# Antibody Fv designs against Campylobacterota cytochrome C

Target, cytochrome C: MKKIICAIFFGTCLLSTSLYASTVKGKIFYAQYLKPVCGFNGEVMGKKHTVSEWKTFYDNNQLSLAIKALCPNAPLMTTEKDLTNLYHFLSSFASDSGNVPSCN

Starting Fv, numbered sequentially along each chain: VH: EVQLVQSGAEVKKPGESLKISCKGSGYTFADYYHGWVRQMPGKGLEWMGIIYPARGSIRYSPSFQGQVTISADKSITTAYLQWSSLKASDTAMYYCARITEGQGNALDYWGQGTLVTVSS VL: DIVMTQTPLSSPVTLGQPASISCRSSQSLLFLDDFTQLSWLQQRPGQPPRLLIYKASNRFSGVPDRFSGSGAGTDFTLKISRVEAEDVGVYYCMQSLQVPSTFGGGTKVEIK

This is the structural model for those sequences.
């Protein structure tokens, strides 16, 4: 019983830790490079589109332009790794995700 | 300073395999997407597909899906286009090009082209 | 797939005179009301294509200011204000709004 439960939790923790780490990196990147020029937190930006819309932008090489459309002063040249981290962060706060923006 | 250098011209027979290369230099290869474009003799340009070297993700034109394989090796900053079994109709010039989101996914720098001739 | 239609197929021009090339898309190339994902390429004889214009009207680095792009929605124009001998070649429009990206059929510019 306890060994089976620990194995399940351990497997779940590894998957959650990987996606969580990318989402955290995306939040940190947004706070450092985007929030100062956009004037609002990344959770507010995430709410502007659905999960499917964010995925479409990411898959079609349009994420940088989609961010620029919501924040005209945002930089356009972002590495692929930063775009992946931003995607996971922004989509986690998509309009249909059930999460709500923080005020800070 | 940005350069894409493609492998040399190829003369092949139908049914043979082929892998051609495109080496990028003068930029951080993994920061950019790379695409392949076909130009059949005397014809226009055809978009074949795009690769994301950092994630290894690939998108094909429906006309080329299953007909070619696009790949990359970011450790040697090289993109590839590959056929498992060439047809005479594959005779064409093949270009690689670099892609940037900031320019609306335009093809900003091009390789010199690789002429592939498949004669029966 | 978005169909790109170019006119004319051939544009003979006297040196020093203007040339104008049209491109029409089967649907709007406007992304999120902000960005038009249309580019223009030049292919000189025996050479690879090169980028002239991106996002409908932005000149790429090193492109002479005699090249200009205009248009919105579905109708786009490339203009060469004064054609030079080095401008001979085939010009293509390209959409990058949707996968697969698609090209116009090309317009040959030549000196008459």
């Amino acid at each position: 019983m306890k060994k089976i439960i620990c194995a399940i939790f351990f497997g779940t923790c590894l998957l959650s830790t990987s996606l969580y780490a990318s989402t955290v990196k995306g939040k940190i990147f947004y706070a450092q490079y985007l929030k100062p020029v956009c004037g609002f937190n990344g959770e507010v930006m995430g709410k502007k589109h659905t999960v499917s819309e964010w995925k479409t932008f990411y898959d079609n090489n349009q994420l940088s332009l989609a961010i620029k459309a919501l924040c005209p002063n945002a930089p356009l040249m972002t590495t692929e790794k930063d775009l992946t981290n931003l995607y996971h962060f922004l989509s986690s706060f998509a309009s249909d995700s059930g999460n709500v923006p923080s005020c800070n | 300073e940005v350069q894409l250098v493609q492998s040399g011209a190829e003369v092949k027979k139908p049914g043979e395999s082929l892998k051609i290369s495109c080496k990028g230099s003068g930029y951080t290869f993994a920061d950019y997407y790379h695409g392949w474009v076909r130009q059949m003799p005397g014809k226009g340009l055809e978009w074949m597909g795009i690769i994301y070297p950092a994630r290894g993700s690939i998108r094909y034109s429906p006309s080329f899906q299953g007909q070619v394989t696009i790949s990359a090796d970011k450790s040697i900053t090289t993109a590839y286009l590959q056929w498992s079994s060439l047809k005479a109709s594959d005779t064409a010039m093949y270009y690689c090009a670099r892609i940037t989101e900031g320019q609306g996914n335009a093809l900003d720098y091009w390789g010199q082209g690789t002429l592939v001739t498949v004669s029966s | 797939d978005i169909v790109m239609t170019q006119t004319p197929l051939s544009s003979p021009v006297t040196l020093g005179q203007p040339a104008s090339i049209s491109c029409r898309s089967s649907q709007s190339l406007l992304f999120l009301d902000d960005f038009t994902q249309l580019s223009w390429l030049q292919q000189r004889p025996g050479q690879p294509p090169r980028l002239l214009i991106y996002k409908a009207s932005n000149r790429f680095s090193g492109v002479p200011d005699r090249f200009s792009g205009s248009g919105a929605g579905t109708d786009f124009t490339l203009k060469i204000s004064r054609v030079e001998a080095e401008d001979v070649g085939v010009y293509y429009c390209m959409q990058s709004l949707q996968v697969p990206s698609t090209f116009g059929g090309g317009t040959k510019v030549e000196i008459k």

All structures and binding outcomes here are computed predictions, not measurements.

## Heavy-chain R55W and light-chain F35L

The starting Fv serves as the first reference. Its heavy-chain R55, in CDR-H2, lies against target Y58 and forms a salt bridge with target E80. Light-chain F35, in CDR-L1, covers target L65, K68 and A69. Placed in the reference, R55W and F35L seem highly unfavorable to predicted binding. No reliable pose emerges. Losing the salt bridge and shrinking a hydrophobic contact could both contribute.

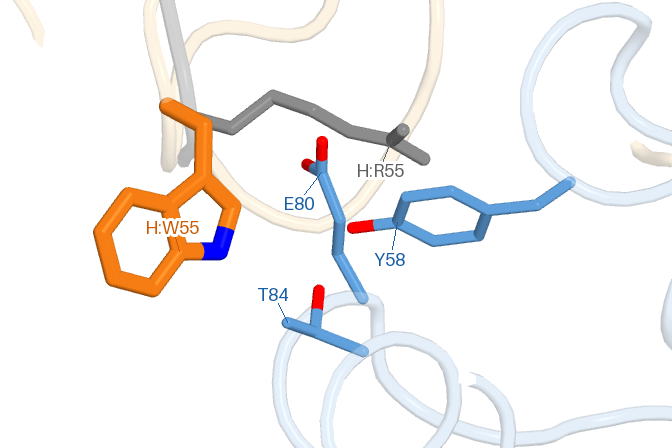
Heavy-chain R55W overlaid on the reference pose near target Y58, E80 and T84, with the old side chain gray, the new one orange and target residues blue. The close-ups each come from a single predicted structure, whose polar contacts are dashed; the text counts only contacts that most of the models share.

## Heavy-chain R59E and light-chain D34P

Heavy-chain R59, in CDR-H2, hydrogen-bonds to target N60 and the target D59 backbone, while light-chain D34, in CDR-L1, only grazes target A69. With R59E and D34P, the design is predicted to be a much weaker binder than the reference. Its placement is uncertain. Glutamate may be repelled by target D59, and proline may distort the light-chain loop.

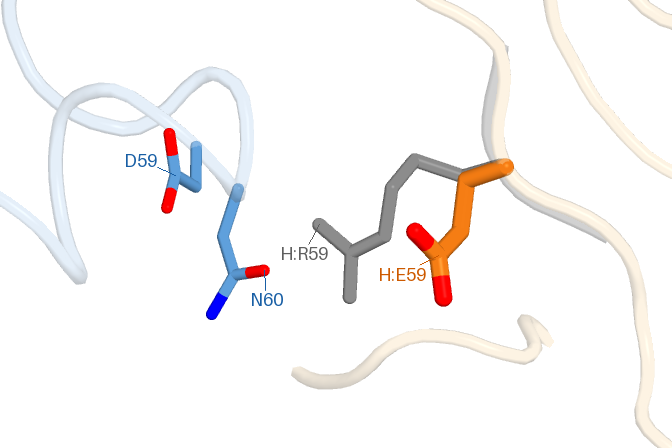
Heavy-chain R59E overlaid on the reference pose, beside target D59 and N60.

## Heavy-chain Y33W and A54S

Heavy-chain Y33, in CDR-H1, touches target N61 and E80. Heavy-chain A54, in CDR-H2, rests against that same glutamate and hydrogen-bonds to it through its own backbone. Once Y33W and A54S are introduced, the modelled interaction weakens. The new contacts cannot be assigned reliably, though enlarging both side chains might crowd this region.

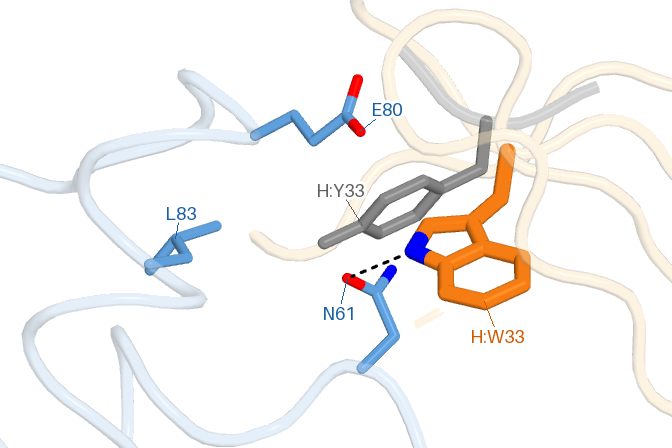
Heavy-chain Y33W with target N61, E80 and L83.

## Heavy-chain D31E and R55T

Heavy-chain D31, in CDR-H1, touches target loop residue T79, while heavy-chain R55 pairs with target E80. When D31E and R55T are applied, contact with the target is expected to weaken sharply. No convincing complex results. Threonine has neither arginine's reach nor its charge, a plausible cause, although D31E may share the blame.

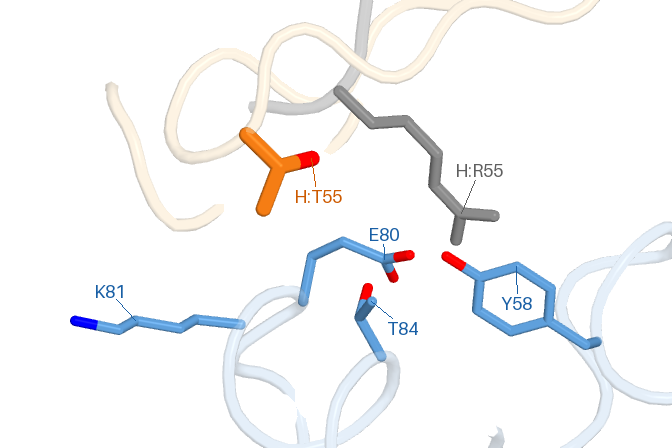
Heavy-chain R55T with target Y58, E80, K81 and T84.

## Light-chain L32I

Light-chain L32, in CDR-L1, sits on a hydrophobic helical patch formed by target F57, A66 and A69. With L32I, the Fv is predicted to grip the target far worse. This lone mutation leaves no dependable pose. Isoleucine is similarly hydrophobic but branches nearer the backbone, suggesting that shape matters here.

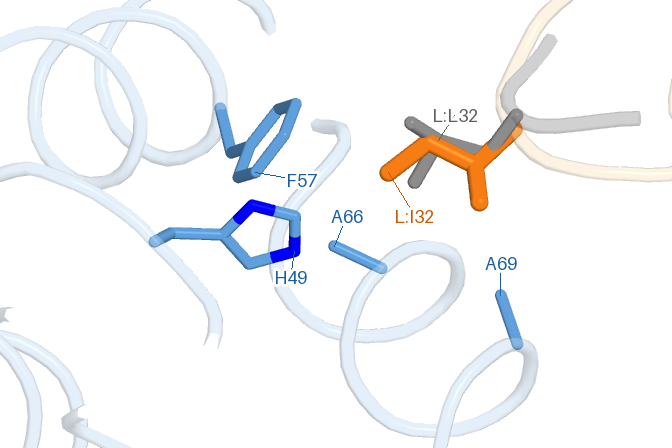
Light-chain L32I with target H49, F57, A66 and A69.

## Heavy-chain I50L and A54G

In CDR-H2, heavy-chain I50 brushes target N61 and heavy-chain A54 meets target E80. In the reference, I50L and A54G appear strongly unfavorable to computed binding. The binding mode is unresolved. Glycine removes a contacting methyl group and may loosen the loop, while leucine could disturb the packing that supports it.

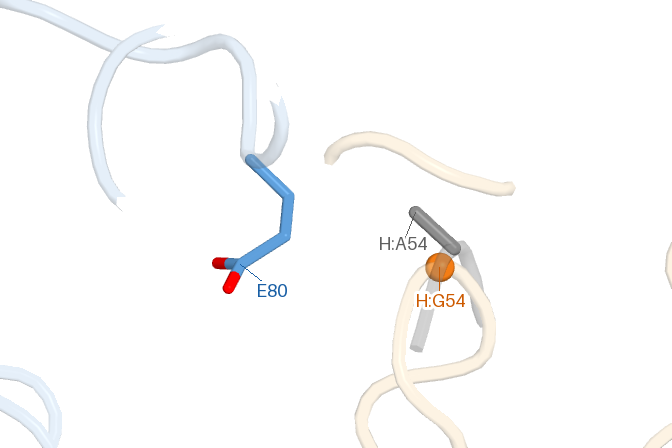
Heavy-chain A54G with target E80.

## Light-chain F31W and L32Y

Light-chain F31, in CDR-L1, nestles among target F57, Q62, L65 and A66, with light-chain L32 alongside on target F57, A66 and A69. The design carrying F31W and L32Y is modelled as a far weaker binder. It has no trustworthy pose, perhaps because the larger aromatics overfill a closely fitted patch.

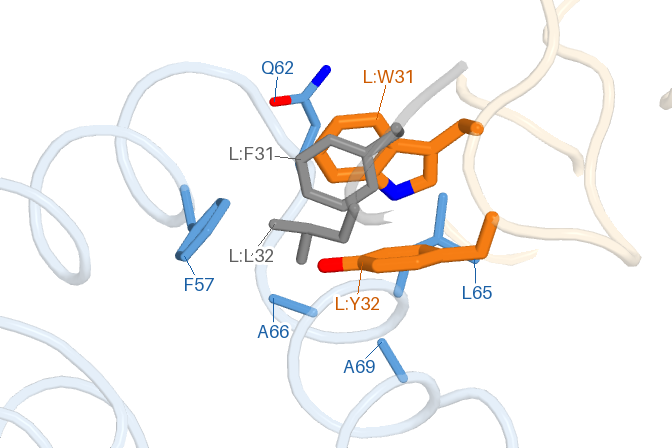
Light-chain F31W and L32Y with target F57, Q62, L65, A66 and A69.

## Heavy-chain E101F and light-chain Q37L

Heavy-chain E101, in CDR-H3, contacts target N61, S64 and L83 and hydrogen-bonds to the target backbone at L63 and S64. Light-chain Q37, in CDR-L1, hydrogen-bonds to target Q62 and touches target L65. Once E101F and Q37L are introduced, the predicted interaction strengthens greatly, and this design becomes the reference.

Heavy-chain F101 now lies against target M77, T78 and L83, and light-chain L37 retains the contact with target L65. Nearby, heavy-chain Y33 leaves target E80 and hydrogen-bonds to the target D59 backbone. Heavy-chain Y52 trades target N61 for a hydrogen bond to target E80, and the heavy-chain T100 backbone bonds to target N61. Burying nonpolar surface in place of polar groups probably outweighs the lost hydrogen bonds, but neither mutation can be credited alone.

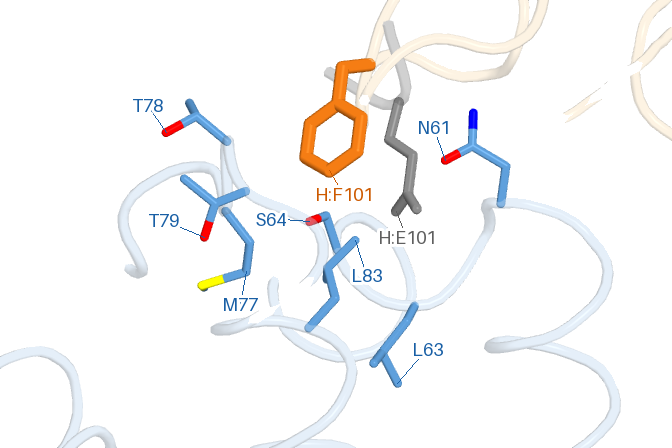
Heavy-chain E101F with target N61, L63, S64, M77, T78, T79 and L83.

## Heavy-chain R59T

In this reference, heavy-chain R59 hydrogen-bonds to target N60. When R59T is applied, binding is expected to weaken. Threonine makes no consistent target contact, probably because it is too short to span the gap.

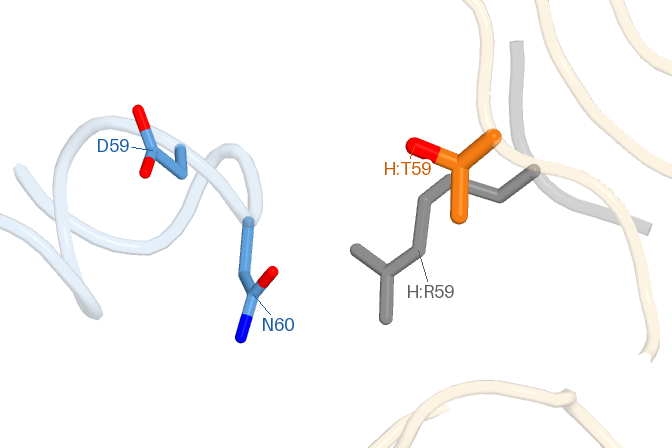
Heavy-chain R59T with target D59 and N60.

## Heavy-chain R55L

Heavy-chain R55 lies along target Y58 and E80, hydrogen-bonding to the tyrosine's backbone and pairing with the glutamate's charge. With R55L, the modelled grip on the target is far worse. No clear pose remains. Leucine can supply neither polar interaction, and this isolated mutation supports the idea that losing arginine also hurts the tryptophan and threonine designs.

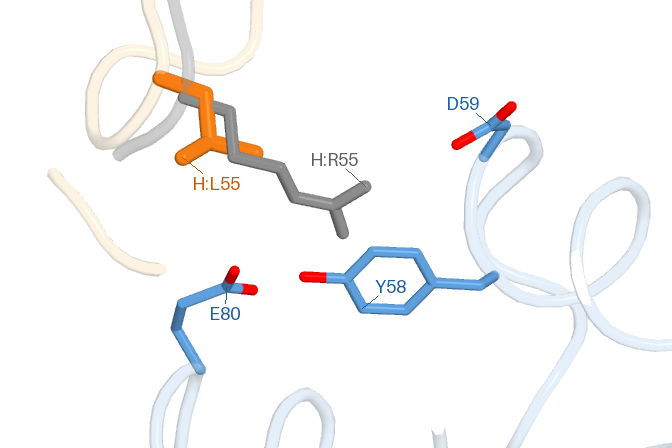
Heavy-chain R55L overlaid on the reference pose, near target Y58, D59 and E80.

## Light-chain D34A

Light-chain D34 rests on target A69 in the reference. D34A seems favorable to predicted binding and is carried forward into a new reference. Alanine keeps the same contact, so the gain may come from removing a charge beside a nonpolar surface.

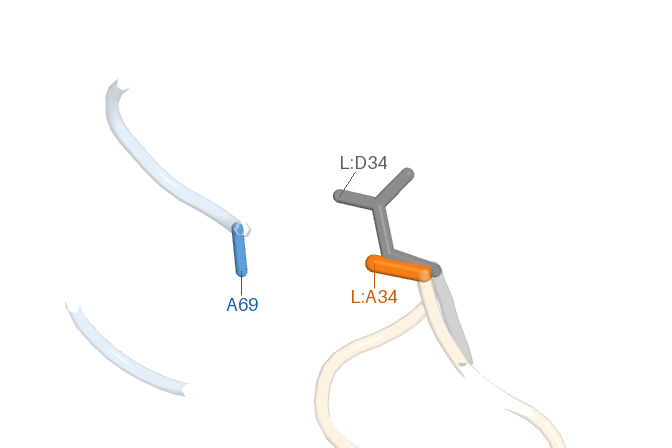
Light-chain D34A with target A69.

## Light-chain F31S

Light-chain F31 still contacts target F57, Q62, L65 and A66. As a variant of the reference, F31S is computed to be a much weaker binder. The Fv cannot be placed with confidence. Small, polar serine presumably leaves the patch uncovered. Together with the tryptophan-containing design, this suggests that phenylalanine is close to the preferred size.

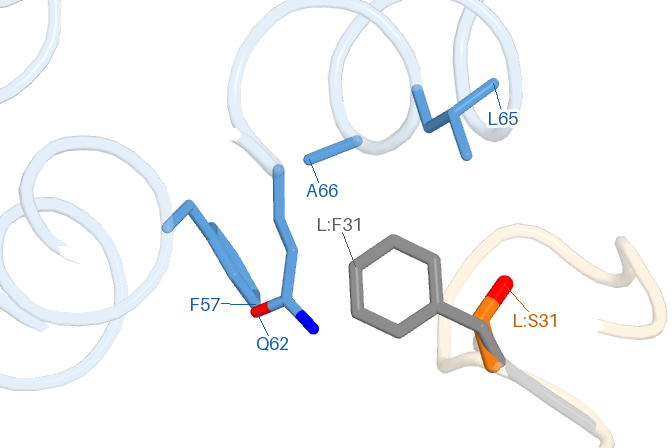
Light-chain F31S overlaid on the reference pose, among target F57, Q62, L65 and A66.

## Light-chain A34W

Light-chain A34 touches target A69. Once A34W is introduced, the predicted interaction weakens. Tryptophan keeps that contact, hydrogen-bonds to the target A69 backbone and reaches target P72, so the contacts do not explain the loss. Its bulk may be awkward for the loop.

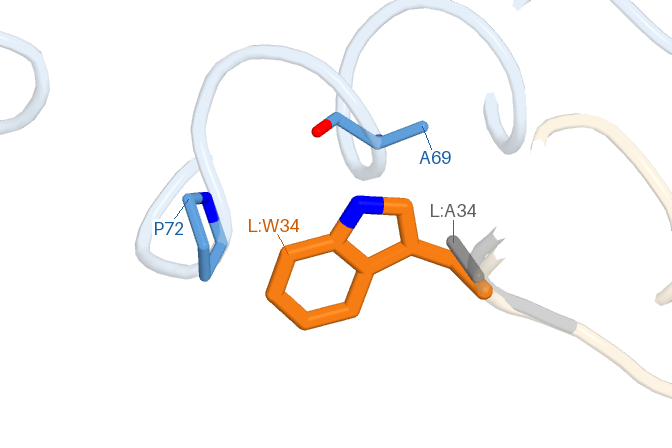
Light-chain A34W with target A69 and P72.

## Heavy-chain Y33W and Y52N

Heavy-chain Y33 hydrogen-bonds to the target D59 backbone and touches target N61, while heavy-chain Y52 leans on and hydrogen-bonds to target E80. When Y33W and Y52N are applied, contact with the target is expected to strengthen, and both mutations join the reference.

Heavy-chain W33 lies against target D59 and N61, and heavy-chain N52 preserves the hydrogen bond to target E80. Heavy-chain D31 gains contact with target T79 and a hydrogen bond to the target E80 backbone. Heavy-chain F101 also reaches target E80, though heavy-chain T100 loses its bond to target N61.

Y33W fares worse in the earlier pairing with A54S, so context seems to matter. The smaller asparagine may make room for tryptophan, but the reference has also changed between those designs.

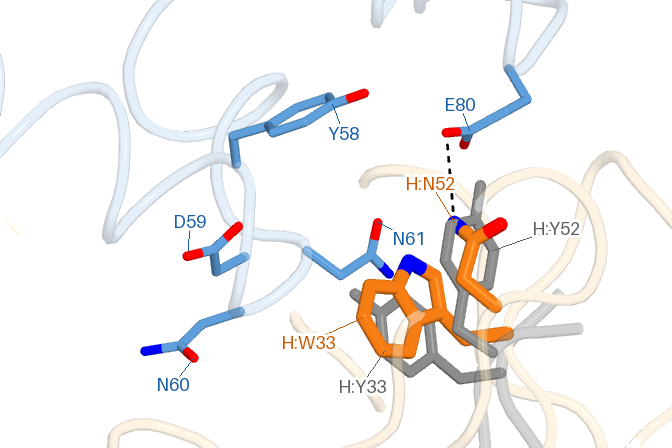
Heavy-chain Y33W and Y52N with target Y58, D59, N60, N61 and E80.

## Heavy-chain G104W and N105F

In CDR-H3, heavy-chain G104 skims target L65. Heavy-chain N105 sits against target N61, hydrogen-bonding to it and to the target N60 backbone. With G104W and N105F, the Fv is predicted to hold the target far less well. Phenylalanine still touches target N61 but forfeits the hydrogen bonds, while tryptophan hardly engages target L65. The lost bonds are a likely cause, though replacing glycine could also strain the loop.

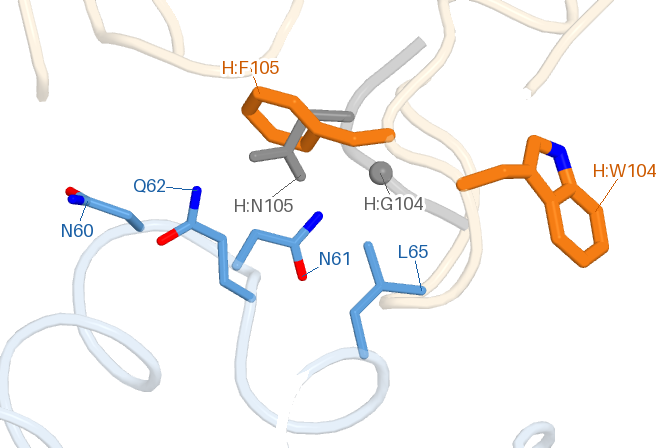
Heavy-chain G104W and N105F with target N60, N61, Q62 and L65.

## Light-chain F35Y and V99I

Light-chain F35 covers target L65, K68 and A69, and light-chain V99, in CDR-L3, just reaches target N60. Together, F35Y and V99I seem inconsequential for predicted binding, so the reference stands. Tyrosine keeps the ring's contacts and isoleucine settles against target N60, while heavy-chain F101 loses touch with target E80. These modest changes may offset one another.

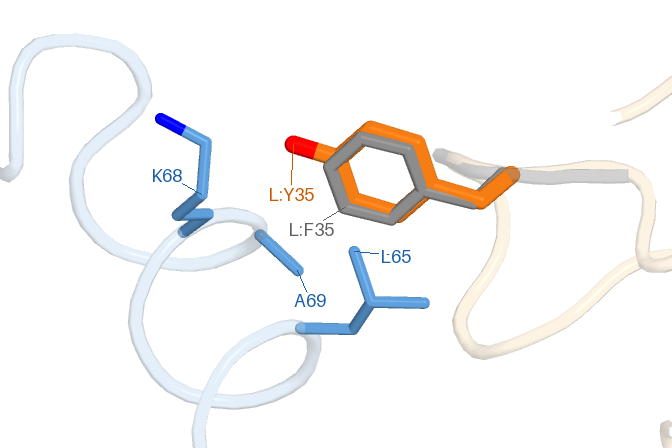
Light-chain F35Y with target L65, K68 and A69.

## Heavy-chain Y33W, Y52N and E101F with light-chain D34A and Q37L

The best design overall carries these mutations. It has a confidently modelled interface and is predicted to bind far better than the starting Fv.

Its sequence: VH: EVQLVQSGAEVKKPGESLKISCKGSGYTFADYWHGWVRQMPGKGLEWMGIINPARGSIRYSPSFQGQVTISADKSITTAYLQWSSLKASDTAMYYCARITFGQGNALDYWGQGTLVTVSS VL: DIVMTQTPLSSPVTLGQPASISCRSSQSLLFLDAFTLLSWLQQRPGQPPRLLIYKASNRFSGVPDRFSGSGAGTDFTLKISRVEAEDVGVYYCMQSLQVPSTFGGGTKVEIK

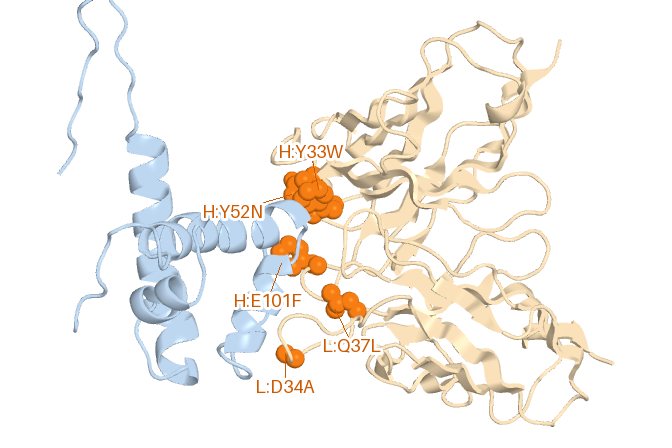
The whole final complex, with the target pale blue, the Fv pale orange and side chains that differ from the start as orange spheres.

## What this target wants from a binder

On the helical patch around target F57, L65, A66 and A69, the predictions favor a closely fitted, nonpolar CDR-L1. That means light-chain phenylalanine at 31, leucine at 32, a small neutral alanine at 34 and an aromatic ring at 35. Light-chain L37 is favored jointly with heavy-chain F101, which covers target M77 through E80.

Around target Y58 through N61 and target E80, the predictions favor specific polar partners. Heavy-chain R55 supplies the salt bridge, heavy-chain R59 a long hydrogen-bond donor, and heavy-chain N105 an amide for target N60 and N61. Heavy-chain W33 is favored alongside the compact N52, with A54 retained.

The single mutations argue against removing either heavy-chain arginine, introducing early branching at light-chain 32, making light-chain 31 small and polar, or putting an acidic or bulky residue at light-chain 34. With less certainty about which position is responsible, the paired mutations also discourage enlarging light-chain 31 and 32 or placing aromatics at heavy-chain 104 and 105.